# Fitting a minibinder to an EthD domain

This site asks a binder to cover nonpolar side chains, among them tryptophans and a phenylalanine, while accommodating nearby glutamates and backbone groups that need hydrogen-bond partners. The target is an EthD domain-containing protein from Actinomycetota, and the binder has 73 residues.

Target: MPATSPARPSSATEARSSAYDDRTRSHRTWRDGDDTMIRLITLLKRKPGTTHEEFLRYWFDVHGPLIANSSAADYVTRYEQHPTAWPPAGSLDDEPEWDGVTIQEFESVESFWAHTAEADFPAMQADIERFLDPTALQWTLTEAPNVVVDRP

Starting binder: MLREYILELAEKHIENYKGDPEFARMFEIIYERVAAGRDSMEPEDFSGVDKDAISPANLNFIKKFLRYNLPKR

Computed backbone of the complex, before any changes:
Amino acid sequence: MPATSPARPSSATEARSSAYDDRTRSHRTWRDGDDTMIRLITLLKRKPGTTHEEFLRYWFDVHGPLIANSSAADYVTRYEQHPTAWPPAGSLDDEPEWDGVTIQEFESVESFWAHTAEADFPAMQADIERFLDPTALQWTLTEAPNVVVDRP
Amino acid sequence: MLREYILELAEKHIENYKGDPEFARMFEIIYERVAAGRDSMEPEDFSGVDKDAISPANLNFIKKFLRYNLPKR
């Protein structure tokens, strides 16, 4: 199948045309729609002296609802909590380095920074230290994904 | 990011962190330097700040703020 089919335009690339498609940034068969979201991807390590299970309980039952009821809910269009795939109790496998990942969607980089300027943001930051190791916290902002495989 | 937007963010952070004076001081320094025309910050700009008085979560946050909004040249 030709990878350069002009079946649809891509807003992530300049419009173009050839045996090898001038829209050099994407290959298309069909798409659900353009994904322009900025995603905050955060790696979480539990607070020293706590268990992974204690981490999950606080994260899901306390921190998640706290965020959902904060000003952040006016900025984040989707907020996902991804618990790390964890070895069974008694496993000889090494413990995973990270306890979980959050993926938060914002309409723009500007919207992300604006939410950090809300009056309740300091309280949200303070809650991190109740269940996470703040020195291990790592995050990045990502742009629209490049989809490499998209099977139903 | 526009210089005016960075000044607005810093100003809001100063107000929001007024109960955390060493951390608020970091944003005050950012505001002063950017208002004076700086496009980036140097470690010595913060030499008078007692970073041991600032929580690790807040230190992590402001490092990212600087990286994204006032990147080194």

Every structure and binding outcome here is computed, not measured. Below, residues numbered above 100 belong to the target and the rest to the binder, whose first and third helices form most of the interface.

## Trial 1

Tyrosine 17 goes to tryptophan, phenylalanine 61 to valine and tyrosine 68 to phenylalanine. Tyr17 touches Pro122; Phe61 meets Trp113, Thr116 and Phe121; Tyr68 lies against Trp113, Trp139 and Leu141, hydrogen-bonding to the Leu141 backbone.

The prediction is a large regression from the starting design. The binder shifts: Trp17 adds Gln125, but Val61 only grazes the target and Phe68 lacks the hydrogen bond. Either loss could contribute.

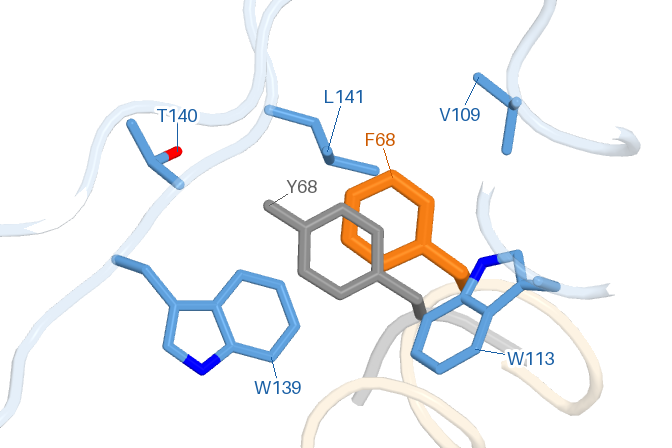
Tyrosine 68 to phenylalanine near Trp113, Trp139 and Leu141, with the old side chain gray, the new orange and target residues blue. Dashes in these pictures mark polar contacts in a single prediction; the text counts only contacts that most of the models share.

## Trial 2

Consider proline 56 to phenylalanine, where the third helix begins against Pro134 and Thr135.

Predicted binding worsens. Phe56 keeps only Thr135, and neighboring Ser55 and Ala57 lose their hydrogen bonds to Glu129. Proline's compact, rigid ring probably helps seat this end of the helix.

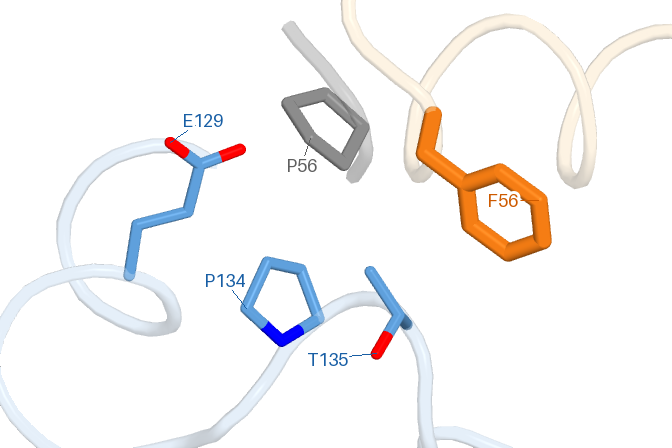
Proline 56 to phenylalanine near Glu129, Pro134 and Thr135.

## Trial 3

Histidine 13 to glutamate changes a first-helix residue resting on Thr116 and Ala117.

This variant is predicted to bind much more weakly. Glu13 hydrogen-bonds to Thr116, but the distant bonds to Glu129 disappear. A carboxylate may be a poor substitute for a ring on this acidic helix.

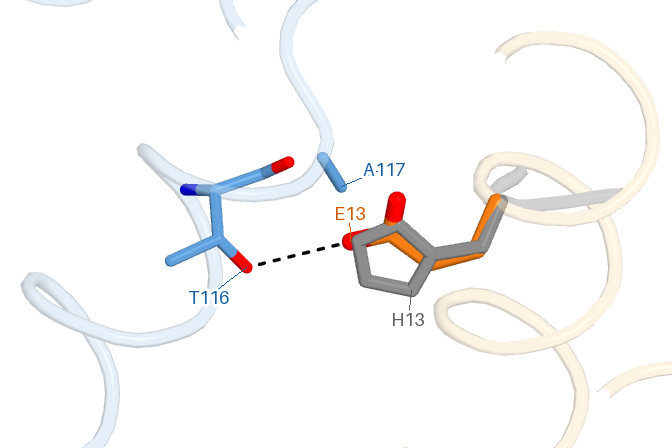
Histidine 13 to glutamate beside Thr116 and Ala117.

## Trial 4

Tyrosine 17 goes to histidine, serine 55 to threonine and phenylalanine 61 to methionine. Tyr17 contacts Pro122, loop residue Ser55 hydrogen-bonds to Glu129, and Phe61 meets Trp113, Thr116 and Phe121.

The combination seems to diminish predicted affinity sharply. His17 and Met61 keep their partners, but Thr55 loses its bond, and Tyr5 and Asn16 lose bonds to the Glu110 and Glu118 backbones. No single cause is isolated.

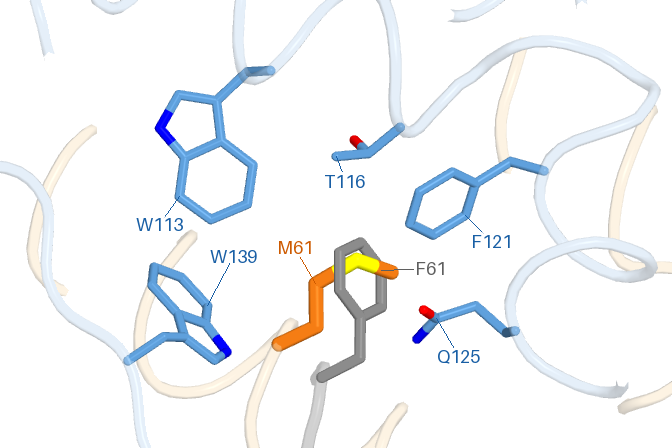
Phenylalanine 61 to methionine among Trp113, Thr116 and Phe121.

## Trial 5

Tyrosine 5 goes to alanine, tyrosine 17 to valine and asparagine 58 to aspartate. Tyr5 lies against Glu110 and bonds to its backbone, Tyr17 touches Pro122, and Asn58 grazes Gln125.

The modelled consequence is a large loss. The binder docks differently, with neither Ala5 nor Val17 in steady contact. Removing both rings may leave the first helix too little to hold with.

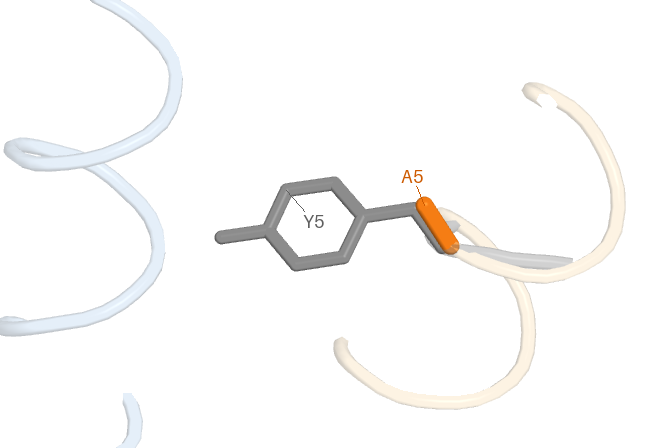
Tyrosine 5 to alanine, with the old binder overlaid on the new pose.

## Trial 6

Lysine 64 to glutamine alters a third-helix residue that lies along Trp139 and hydrogen-bonds to its backbone.

The calculation shows a steep regression. Gln64 keeps both interactions and adds Trp113, while Ala57 loses Glu129 and Tyr68 loses Trp139. Lysine's positive charge may matter on this acidic target.

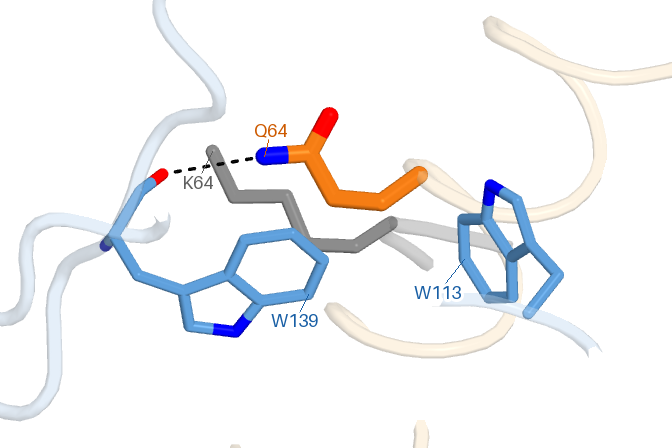
Lysine 64 to glutamine near Trp113 and Trp139.

## Trial 7

Consider lysine 64 to glutamate, tyrosine 68 to leucine and asparagine 69 to glutamine. Lys64 and Tyr68 bond to the backbone at Trp139 and Leu141; Asn69 brushes Trp113.

Expected binding worsens greatly. Both bonds vanish, and Leu68 and Gln69 touch only Trp113. The target's strand probably needs hydrogen-bond donors, which the glutamate and leucine side chains lack.

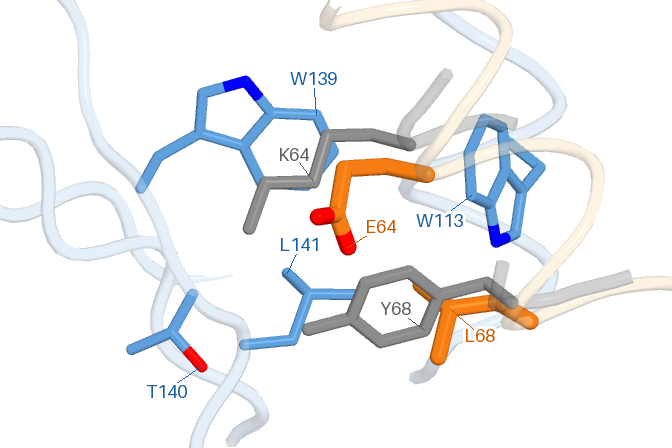
Tyrosine 68 to leucine and lysine 64 to glutamate near Trp113, Trp139 and Leu141.

## Trial 8

Histidine 13 goes to leucine, asparagine 60 to phenylalanine and phenylalanine 65 to leucine. His13 touches Thr116 and Ala117, Asn60 bonds to the Leu137 backbone, and Phe65 rests on Trp113.

The variant is a far weaker predicted binder. Phe60 reaches Leu137 and Trp139 and Leu65 keeps Trp113, but Leu13 loses Thr116, Phe61 loses Trp113 and Lys64 loses its backbone bond. The changed shapes may unsettle neighboring residues.

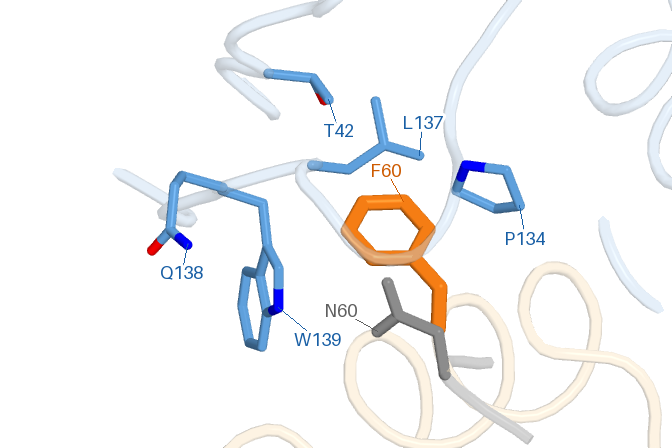
Asparagine 60 to phenylalanine near Leu137 and Trp139.

## Trial 9

Alanine 57 to valine enlarges a third-helix residue that touches Glu129 and bonds to it through the binder's backbone.

This seems to enhance predicted affinity, and it becomes the best design so far. Val57 retains those interactions and adds Gln125 and Ile128, probably filling space that alanine leaves empty.

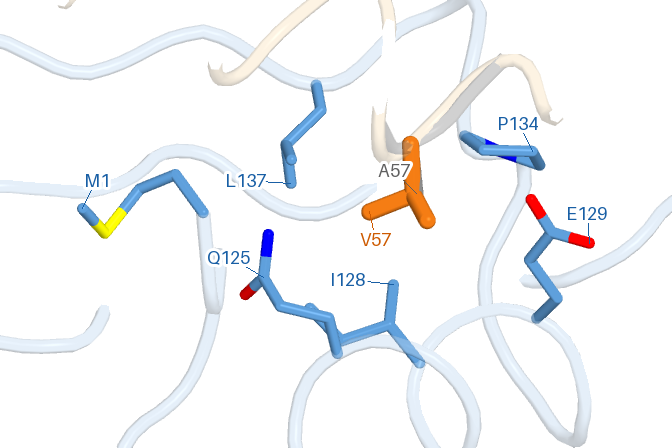
Alanine 57 to valine near Gln125, Ile128 and Glu129.

## Trial 10

Asparagine 16 goes to aspartate, valine 57 to threonine and tyrosine 68 to lysine. Asn16 bonds to the Ala117 and Glu118 backbones, Val57 sits against Gln125, Ile128 and Glu129, and Tyr68 spans Trp113, Trp139 and Leu141, here also bonding to Thr140.

The computed result is a heavy loss against the valine design. No reliable docking arrangement emerges, so contacts cannot explain it.

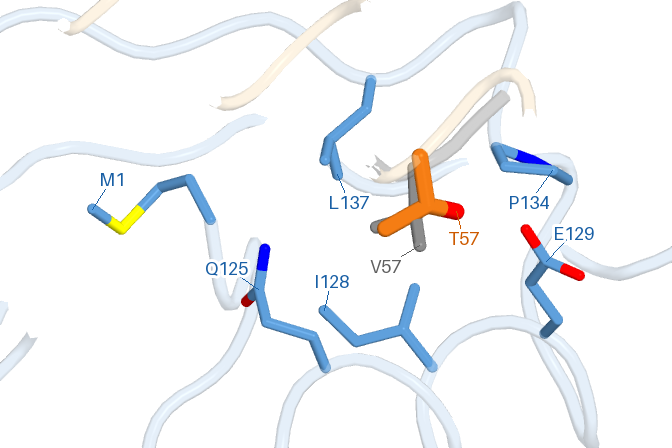
Valine 57 to threonine near Ile128 and Glu129, with the variant overlaid on the earlier pose.

## Trial 11

Histidine 13 goes to tyrosine, tyrosine 17 to phenylalanine and asparagine 60 to leucine. His13 touches Thr116 and Ala117, Tyr17 touches Pro122, and Asn60 now only skims Pro134 and Leu137.

The prediction is an improvement on the best design so far, and all three mutations join Val57. Tyr13 adds a hydrogen bond to Thr116, Phe17 adds Phe121, and Leu60 covers Leu137 and Trp139. Broader nonpolar burial plausibly helps, though the credit cannot be divided.

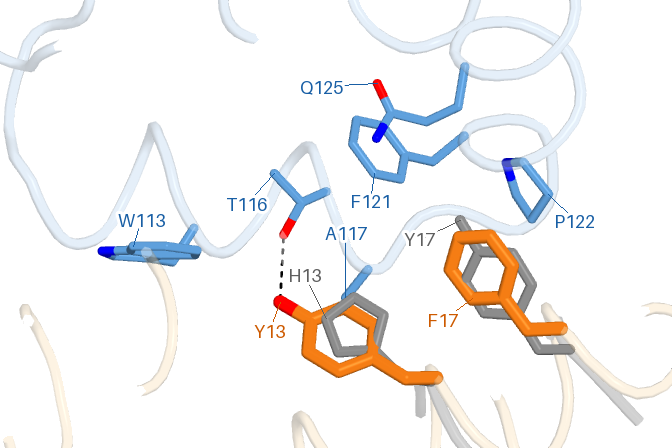
Histidine 13 to tyrosine and tyrosine 17 to phenylalanine near Thr116, Ala117, Phe121 and Pro122.

## Trial 12

Consider tyrosine 5 to glutamate, alanine 53 to lysine and arginine 67 to glutamate. Only Tyr5 has a steady contact, its bond to the Glu110 backbone.

Predicted binding stays about the same, and the mutations are not kept. None of the new residues engages the target, so that bond appears dispensable here.

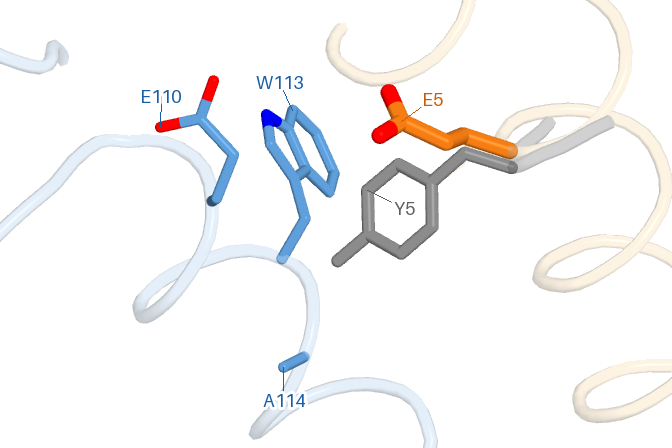
Tyrosine 5 to glutamate near Glu110 and Trp113.

## Trial 13

Alanine 24 goes to lysine, glycine 48 to glutamate and tyrosine 68 to glutamate. The first two lie outside the interface; Tyr68 contacts Trp113 and Leu141 and bonds to the latter's backbone.

This variant is predicted to be far weaker, with no trustworthy bound structure. Replacing an interface ring with a charge is the likeliest cause, although the other mutations could disturb the fold.

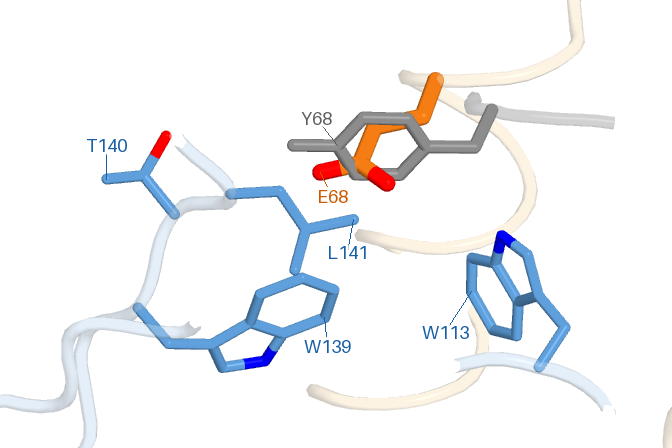
Tyrosine 68 to glutamate near Trp113, Trp139 and Leu141.

## Trial 14

Glutamate 22 goes to aspartate and arginine 33 to asparagine in the second helix, and alanine 53 to lysine in a loop. None steadily touches the target.

Modelled affinity seems essentially intact, and the best design so far stands. The replacements also stay clear of the target, which probably explains the tolerance.

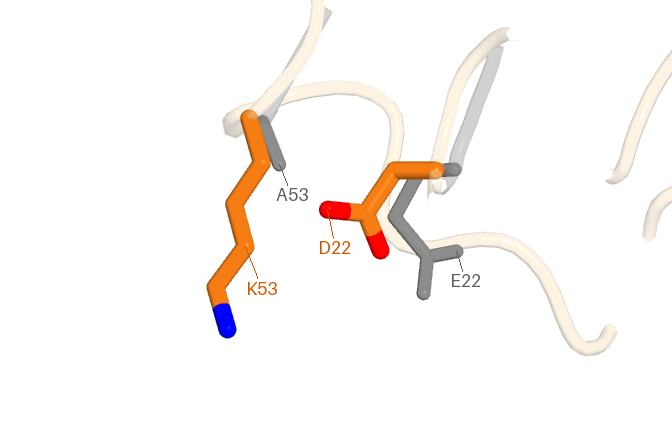
Glutamate 22 to aspartate and alanine 53 to lysine, with no target residue close enough to draw.

## Trial 15

Tyrosine 13 goes to leucine, asparagine 16 to aspartate and leucine 60 to arginine. Tyr13 covers Thr116 and Ala117, Asn16 bonds to the Ala117 and Glu118 backbones, and Leu60 meets Leu137 and Trp139.

The predicted effect is a large loss. Leu13 scarcely reaches its partners, and Arg60 bonds to the Leu137 backbone but loses Trp139. Asp16 loses both bonds, probably because a carboxylate cannot donate to carbonyls.

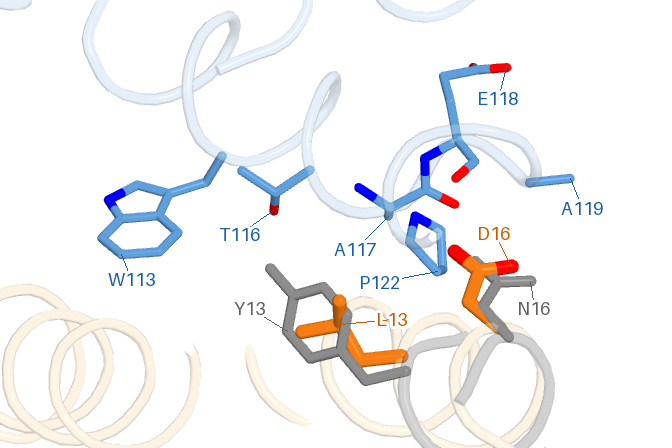
Asparagine 16 to aspartate and tyrosine 13 to leucine near Thr116, Ala117, Glu118 and Pro122.

## Trial 16

Phenylalanine 65 to asparagine replaces a third-helix ring lying against Trp113.

The model gives a severe regression. Asn65 still touches Trp113, but Leu9 loses it, and Pro56 and Val57 lose Thr135 and Leu137. A small amide likely cannot sustain the nonpolar cluster around this tryptophan.

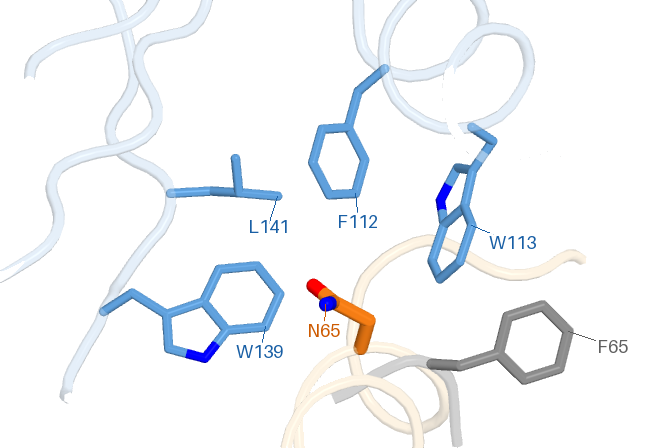
Phenylalanine 65 to asparagine beside Trp113.

## Trial 17

Consider tyrosine 13 to isoleucine, where the ring covers Thr116 and Ala117 and the side chain hydrogen-bonds to Thr116.

Predicted binding worsens. Ile13 makes only glancing contact and no hydrogen bond. Together with the glutamate result, this suggests that ring-like coverage matters more than polarity or hydrophobicity alone.

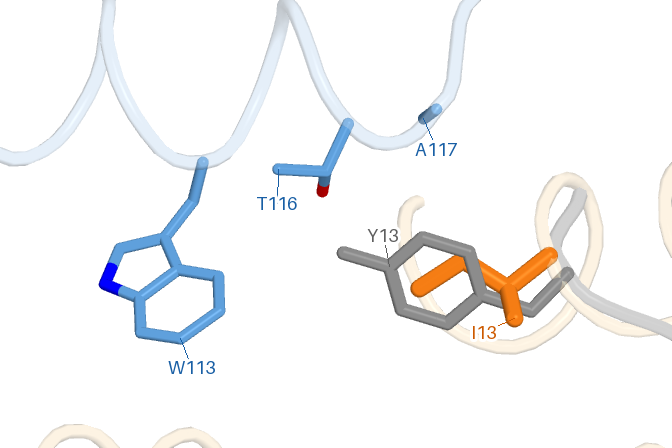
Tyrosine 13 to isoleucine beside Thr116 and Ala117.

## Trial 18

Methionine 26 goes to alanine, alanine 53 to lysine and asparagine 69 to phenylalanine. Only Asn69 reaches the target, brushing Trp113.

The variant is about equal to the best design so far in predicted binding, and is not adopted. Phe69 and Tyr5 settle against Trp113, while Tyr68 exchanges Leu141, including its backbone bond, for Val109. Gains and losses may cancel.

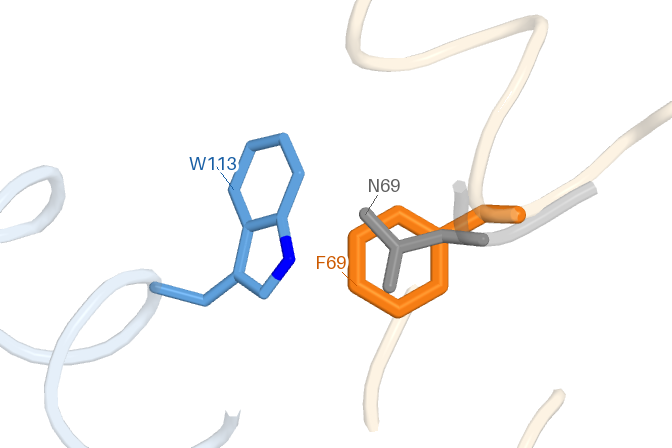
Asparagine 69 to phenylalanine beside Trp113.

## What the target wants

The best design overall comes from trial 11, carrying Tyr13, Phe17, Val57 and Leu60. It is predicted to bind better than the start, with a confidently modelled interface.

Final binder: MLREYILELAEKYIENFKGDPEFARMFEIIYERVAAGRDSMEPEDFSGVDKDAISPVNLLFIKKFLRYNLPKR

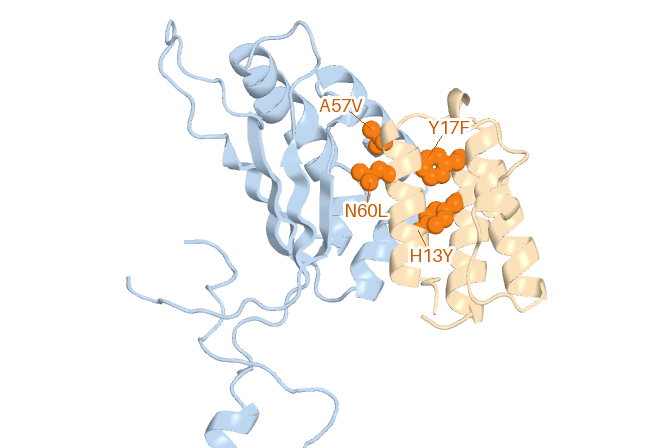
The final complex, with the target pale blue, the binder pale orange and side chains changed from the start as orange spheres.

The predictions favor a nonpolar cluster around Trp113, supplied by Leu9, Phe61, Phe65 and Tyr68. Along the first helix they favor rings at 13 and 17 and an amide donor at 16. The third helix does best with proline at 56, valine at 57, leucine at 60, and Lys64 and Tyr68 reaching the strand backbone, while Ser55 just before it meets Glu129. Support is most direct at 13, 56, 57, 64 and 65, each changed alone; the other preferences rest on combined mutations or contacts.

The predictions disfavor acidic residues at 13, 16, 64 and 68, aliphatic replacements at 13, a bulky ring at 56 and a small polar residue at 65. Position 5 and the tested positions outside the interface can tolerate change, but show no predicted gain.